The target was a phasin family protein from Xanthomonadaceae; phasins are known for coating the polyester storage granules of bacteria.

Target sequence: MASAFTDSFSDYTRQLAAAATRANRLALENAESMFGVQLKTLEKNITATSGFFGEIVQSSEPGKLAPKGAQLVKDNLERWTTAHQEVFGLGLKATEALSELARQPFAARR

The starting design was a 76-residue minibinder: MEISDEELAEDIARYLFEKYLPGFSDSQFEFFKRILKRMPRDQLLALRDLLKHGSPETYKEIAELMFEAFSFIFPV

Modelled complex:
Amino acid sequence: MASAFTDSFSDYTRQLAAAATRANRLALENAESMFGVQLKTLEKNITATSGFFGEIVQSSEPGKLAPKGAQLVKDNLERWTTAHQEVFGLGLKATEALSELARQPFAARR
Amino acid sequence: MEISDEELAEDIARYLFEKYLPGFSDSQFEFFKRILKRMPRDQLLALRDLLKHGSPETYKEIAELMFEAFSFIFPV
């Protein structure tokens, strides 16, 4: 049976464990979101590239597709630019969330 | 017996890699096959026919378009 001091220490330890659990969940969720953005971008580029291959096969004059090929390349690169911006934003958001947790580890649910 | 989509993509990739693929790795070859397998089978059959029965100029045009597009799927 815990004394008043032991009860306070146990409460402190539980609050610290809860804060650590929230931080780990936030870090994992952020990592999953960042990888998700990259995987979605890759899937879009694969789909667009496979579609372009189909256009080549259906064209009576494949050489005339060079402008469409150039546009596809531009689109693929722009999707990666957007993806990198999104990943950077997610990193800033996670840093802000973790900093808030570190600043208020015992912030009451109250 | 009809070949599988995997075998068909392999044959097409070999046609392209053996003639116009200096500098591509085994990993790029396998990934290129994955892109081909996203195409409907009728398109894969038509592509194989174009590569096998088309002129050398048609082959070159197709290979250049495909490898340029492939090179920019990943970020540089």
């Amino acid at each position: 049976m815990a004394s008043a001091f032991t009860d306070s220490f146990s409460d402190y330890t539980r609050q610290l464990a809860a804060a650590a659990t929230r931080a780990n969940r936030l870090a994992l969720e952020n990592a999953e979101s960042m990888f998700g953005v990259q995987l979605k971008t890759l899937e879009k580029n694969i789909t667009a590239t496979s579609g372009f291959f189909g256009e080549i096969v259906q064209s009576s004059e494949p050489g005339k597709l060079a402008p469409k090929g150039a546009q596809l390349v531009k689109d693929n690169l722009e999707r990666w630019t957007t993806a990198h911006q999104e990943v950077f934003g997610l990193g800033l958001k996670a840093t802000e969330a973790l900093s808030e947790l570190a600043r208020q580890p015992f912030a009451a649910r109250r | 017996m009809e070949i599988s989509d995997e075998e068909l993509a392999e044959d097409i990739a070999r046609y392209l890699f053996e003639k116009y693929l200096p500098g591509f790795s085994d990993s790029q070859f396998e990934f290129f096959k994955r892109i081909l397998k996203r195409m409907p089978r009728d398109q894969l059959l038509a592509l194989r026919d174009l590569l096998k029965h088309g002129s050398p100029e048609t082959y070159k045009e197709i290979a250049e378009l495909m490898f340029e597009a492939f090179s920019f799927i990943f970020p540089v």

The site ran from target Leu42 to Trp80, a largely hydrophobic surface on helices joined by a loop at Ser59 and Ser60. Binder helix 2 lay against target Ile46 and Phe53, helix 3 against Val57, and helix 4 along Phe52, Ile56 and Val73, with the binder's tail reaching Leu42 and Trp80. Every binding outcome here came from a computed assessment of a predicted structure, not from measurement.

Carrying F74P, the binder was predicted to bind less well than the starting design. In the tail, Phe74 had rested on target Leu42, whereas proline met Trp80 instead. Binder Ile73 also lost its backbone hydrogen bond to target Asn45, and Phe72 left target Leu77. Proline has a short reach and no amide hydrogen, which may have unsettled this end of the interface.

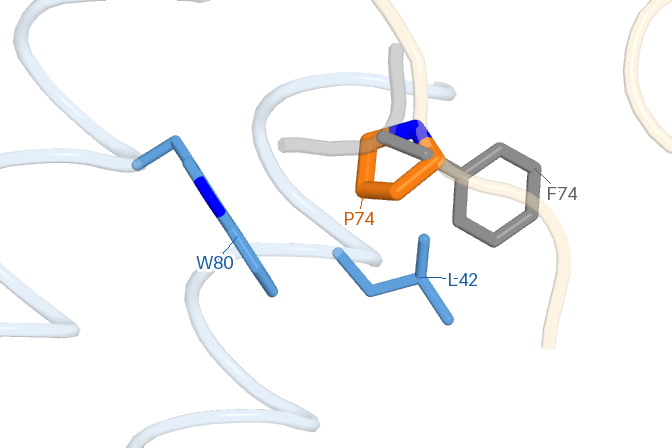
F74P beside target Leu42 and Trp80, with the old side chain gray, the new one orange and target residues blue. Here and below, any dashes link polar atoms that lie close in one sampled model; the discussion ignores those that don't recur across predictions.

Mutant L65I was predicted to lower affinity sharply. Binder Leu65, in helix 4, had nestled among target Phe52, Ile56, Pro62, Leu65 and Ala66. Isoleucine kept Phe52 and Ala66 and reached Gly69 but let go of the rest, and binder Arg38 lost its hydrogen bond to target Thr47. Since the two side chains are isomers, the pocket seemed sensitive to shape.

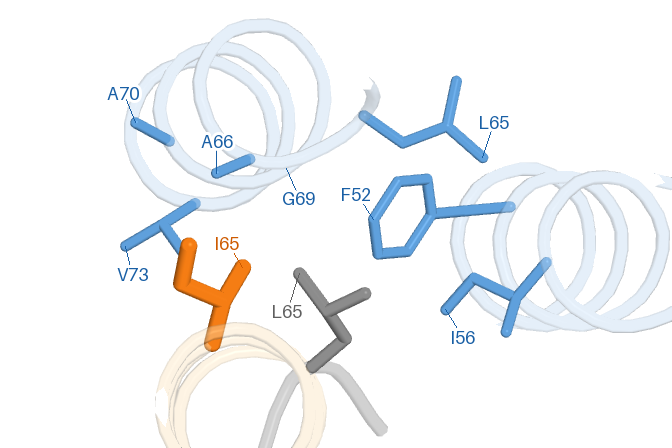
L65I among target Phe52, Ile56, Leu65, Ala66 and Gly69.

Predicted binding after A46E/M66Q was much weaker, and the binder could not be placed reliably. Ala46 in helix 3 had only grazed target Val57, while Met66 in helix 4 had lain against target Phe53. Both mutations brought polar groups to a hydrophobic surface, and either could have been responsible.

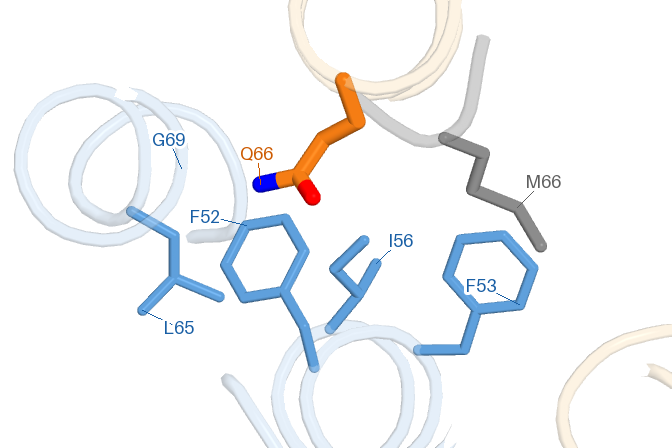
M66Q laid onto the earlier design's pose, near target Phe52, Phe53 and Ile56.

Mutant R38K/F70P showed a large computed loss in affinity and gave no trustworthy complex. Arg38 in helix 2 had formed a salt bridge with target Glu43, hydrogen-bonded to Thr47 and leaned on Ile46. Lysine keeps the charge but lacks arginine's broad hydrogen-bonding head. Binder Phe70 had hardly met target Thr49, but a proline there could have broken helix 4, so the cause stayed ambiguous.

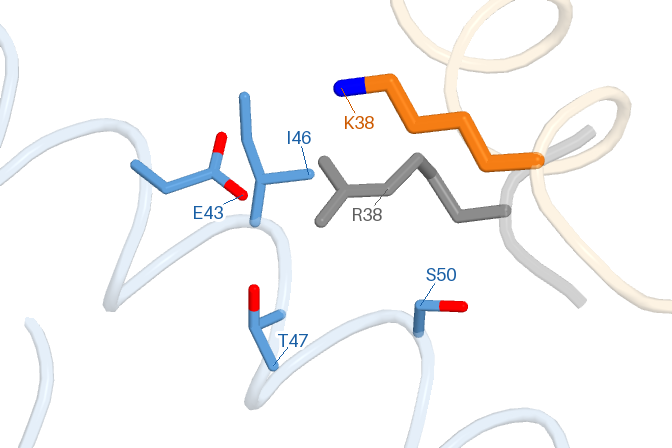
R38K laid onto the earlier design's pose, near target Glu43, Ile46 and Thr47.

The F32Y/A69R form was expected to grip the target far less tightly, and its position was uncertain. Binder Phe32 had contacted target Phe53, and binder Ala69 had sat against Phe52. An added hydroxyl at the first position, or a long charged chain at the second, plausibly clashed with this aromatic patch.

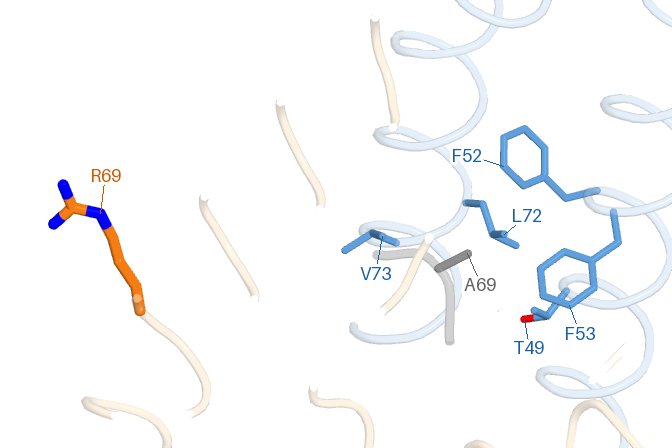
A69R laid onto the earlier design's pose, near target Thr49, Phe52, Phe53 and Val73.

With I62W, the binder was greatly impaired in predicted binding relative to the best design so far, still the starting one. Ile62 in helix 4 had fitted against target Ile56 and Pro62. No dependable arrangement emerged with tryptophan, whose rigid double ring was probably too bulky for that corner.

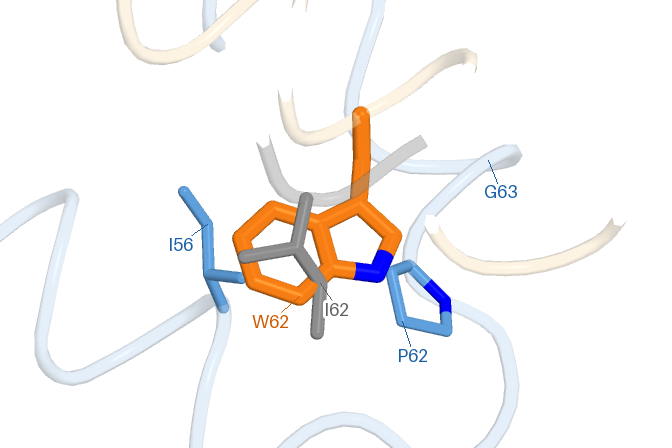
I62W laid onto the earlier design's pose, near target Ile56, Pro62 and Gly63.

Mutant R38K/F72I was classed by the prediction as strongly affinity-lowering, with no settled binding mode. It again replaced the arginine that engaged target Glu43 and Thr47, and it exchanged the helix 4 ring lying on target Val73 and Leu77 for a branched aliphatic chain. Suspicion of R38K grew, but it had not been tested alone.

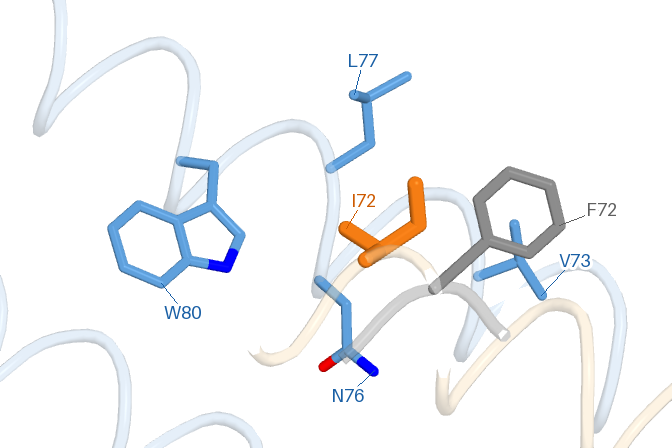
F72I beside target Val73, Asn76, Leu77 and Trp80.

Modelled binding after M66W/F72L was far weaker, and the docking was unreliable. Both positions stayed hydrophobic, but tryptophan might have crowded target Phe53, where the flexible Met66 had fitted. Leucine also changed the shape presented to target Val73 and Leu77, and the two effects could not be separated.

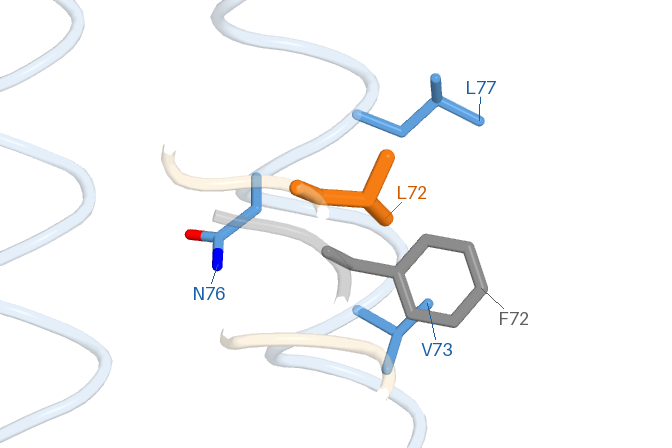
F72L beside target Val73, Asn76 and Leu77.

For L50M/M66E, the calculation returned a steep loss in affinity and no credible placement. Leu50 in helix 3 had touched target Val57, and methionine was a mild substitute. A glutamate against target Phe53 looked the likelier culprit, since burying a charge is costly, though this remained an inference.

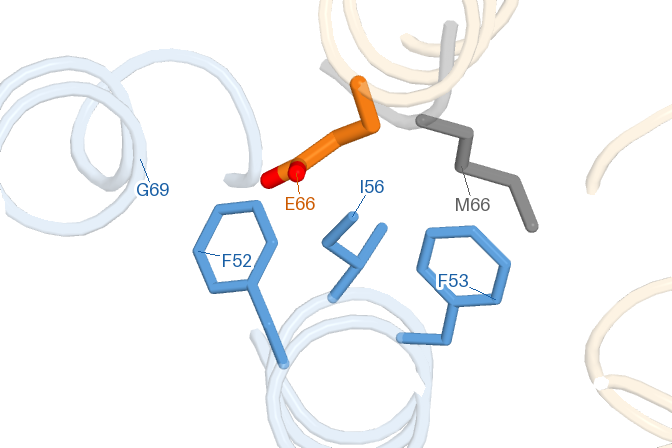
M66E laid onto the earlier design's pose, near target Phe52, Phe53 and Ile56.

The L50K form was predicted to grip the target more tightly, and it became the best design so far. Where leucine had simply rested on target Val57, lysine hydrogen-bonded to the backbone of Val57 and Ser59. The target helix gives way to a loop there, leaving carbonyl oxygens that a long side chain tipped with an amino group can reach. That match likely explained the gain.

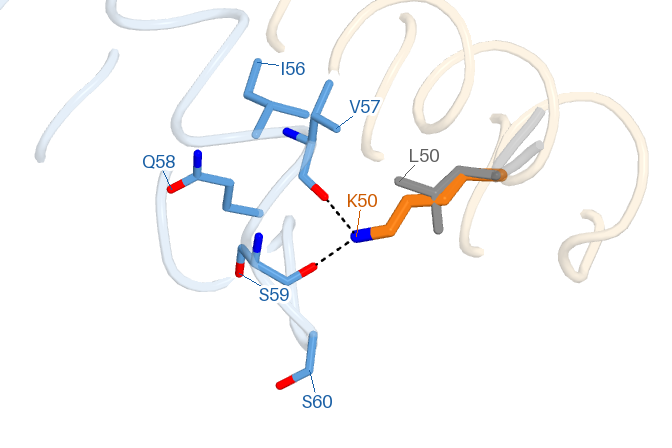
L50K beside target Val57, Gln58, Ser59 and Ser60.

Carrying F74P on top of L50K, the binder was impaired in modelled binding compared with the best design so far. Proline gave up target Leu42 for Leu77 and Trp80. Once more, binder Ile73 lost its backbone bond to target Asn45 and Phe72 left target Leu77. Binder Phe31 picked up Leu42, but this apparently did not compensate.

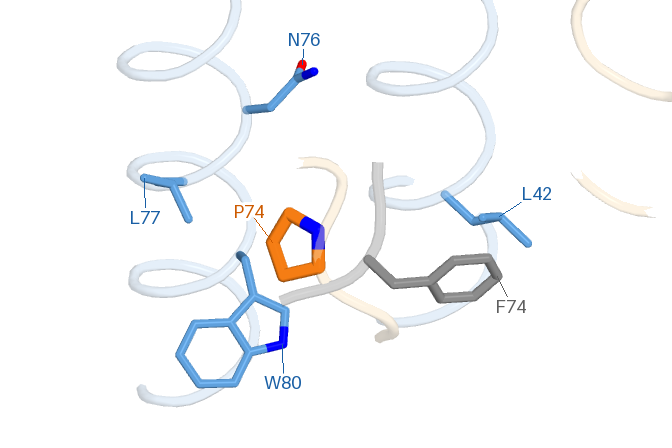
F74P beside target Leu42, Asn76, Leu77 and Trp80.

Mutant L65F came out as strongly affinity-lowering in the prediction, without a convincing complex. The pocket bounded by target Phe52, Ile56, Pro62, Leu65 and Ala66 had accommodated leucine, and a larger, flat ring presumably could not fit it the same way.

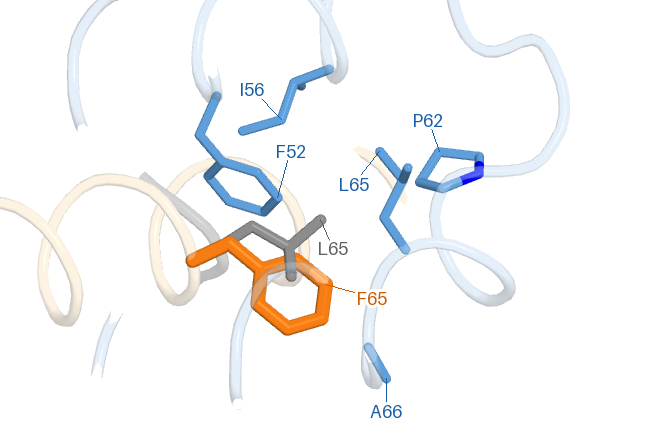
L65F among target Phe52, Ile56, Pro62, Leu65 and Ala66.

Computed binding after L65S was much weaker, with the binder's position unresolved. Small, polar serine would have left that same hydrophobic pocket underfilled. Together with isoleucine and phenylalanine, it suggested that leucine's size and branching both mattered.

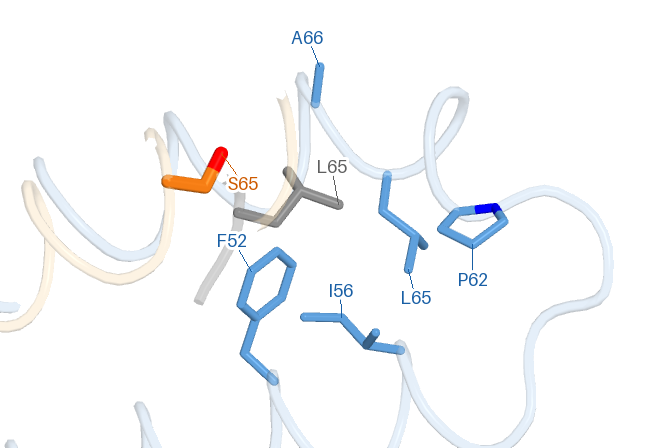
L65S among target Phe52, Ile56, Pro62, Leu65 and Ala66.

Mutant I35V/F72A showed a predicted gain in affinity and, with L50K retained, became the best design so far. In helix 2, Ile35 had touched target Ile46, Ser50 and Phe53, while valine kept only Phe53. Ala72 still met target Val73 and Leu77 despite its size. Nearby, binder Ile73 gained packing on target Asn45, Phe74 on Trp80 and Pro75 on Leu77. Smaller side chains may have let the tail settle closer, but neither mutation could be credited alone.

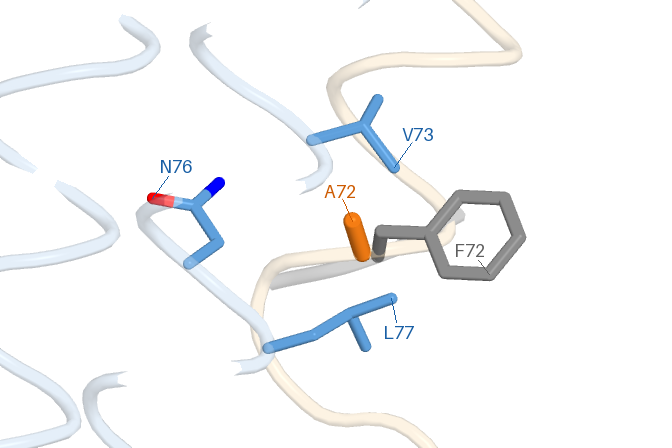
F72A beside target Val73, Asn76 and Leu77.

The L47F form was expected to hold the target far less tightly than the best design so far. Phenylalanine in helix 3 contacted target Val57 just as leucine had. However, binder Leu65 came away from target Phe52 and Ile56, and Glu61 from target Gly63. The larger ring may have pushed helix 4 out of its seat.

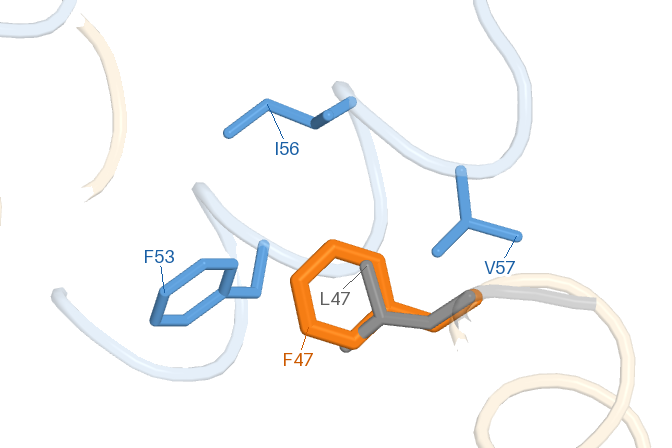
L47F beside target Phe53, Ile56 and Val57.

With Q43A/F74P, the binder was severely impaired in predicted binding. Gln43 in helix 3 had only brushed target Gly54, Val57 and Gln58, and alanine brushed just Val57. Pro74 kept target Trp80 and met Asn45 but dropped Leu42. Binder Ile73 lost its backbone bonds to Asn45 and Trp80, and Pro75 left target Leu77. This echoed the earlier F74P mutants, although Q43A may have contributed.

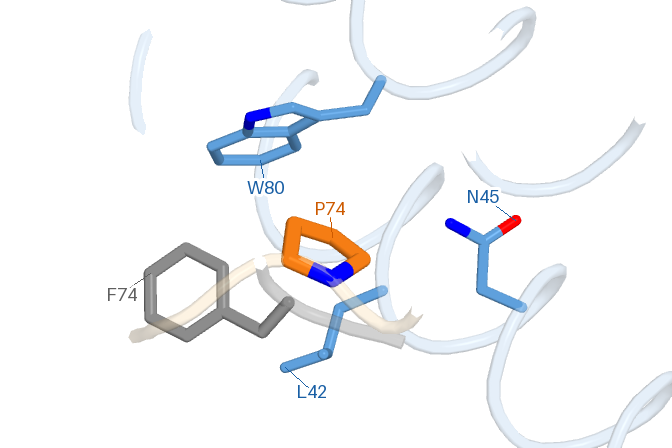
F74P beside target Leu42, Asn45 and Trp80.

Mutant Q43L was predicted to reduce affinity greatly. Unlike the peripheral glutamine, leucine pressed onto target Ser50 and Phe53. Meanwhile binder Phe31 lost target Ile46, and Phe32 and Val35 both lost Phe53. The new hydrophobic contact seemed to come at the price of displacing helix 2.

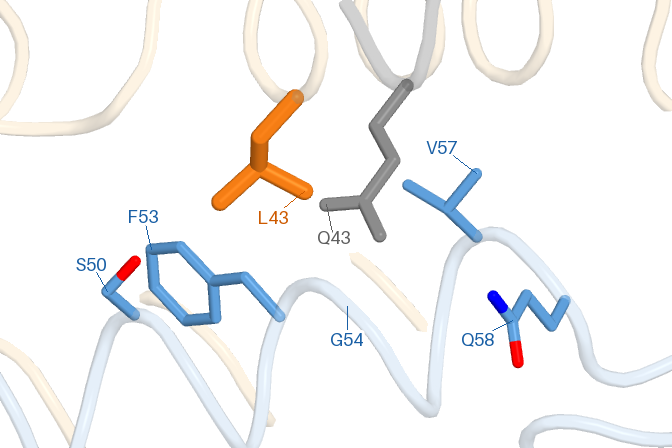
Q43L beside target Ser50, Phe53, Gly54, Val57 and Gln58.

Modelled binding after I73V/F74P was far weaker. Like isoleucine, Val73 lay against target Asn45, Ile46 and Thr49 and kept the backbone bond to Trp80, but the bond to Asn45 disappeared. Pro74 lost target Leu42 and only skimmed Trp80, and Pro75 left target Leu77. Binder Val35 made new contacts, yet the loosened tail probably outweighed them; the share due to I73V was unknown.

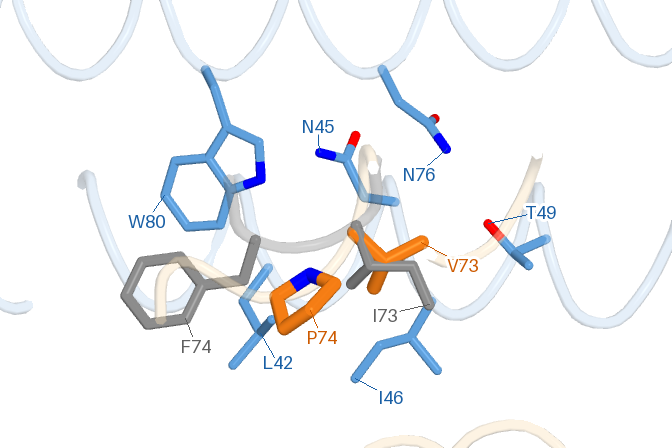
I73V/F74P beside target Leu42, Asn45, Ile46, Thr49 and Trp80.

The best design overall carried I35V/L50K/F72A. It was predicted to bind better than the starting design, and its interface was modelled with confidence.

Final sequence: MEISDEELAEDIARYLFEKYLPGFSDSQFEFFKRVLKRMPRDQLLALRDKLKHGSPETYKEIAELMFEAFSAIFPV

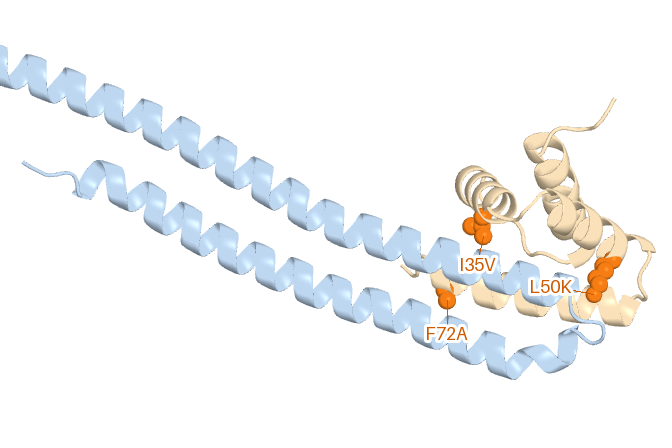
The whole final complex, with the target pale blue, the binder pale orange and the side chains that differ from the start shown as orange spheres.

Against this target, the predictions favored a closely fitted hydrophobic core. Binder position 65 wanted leucine in the pocket beside target Phe52 and Ile56, supported by Ile62, with Leu47 on target Val57. Binder Phe32, Val35, Leu36, Met39 and Met66 covered target Phe53, Phe31 met target Ile46, and the small Ala69 faced Phe52. The smaller Val35 and Ala72 were favored as a pair.

At the edges, the predictions favored polar groups with specific partners: Lys50 reaching the backbone of target Val57 and Ser59, and Arg38 engaging target Glu43 and Thr47. In the tail they favored Phe74 across target Leu42 and Trp80, with the backbone of Ile73 bonded to target Asn45 and Trp80.

They argued against larger aromatic rings at binder positions 47, 62 and 65, isoleucine or serine at 65, leucine at 43 and proline at 74. Replacing Arg38 or Met66, or putting a charge at 69, also looked unfavorable, though that evidence came only from double mutants.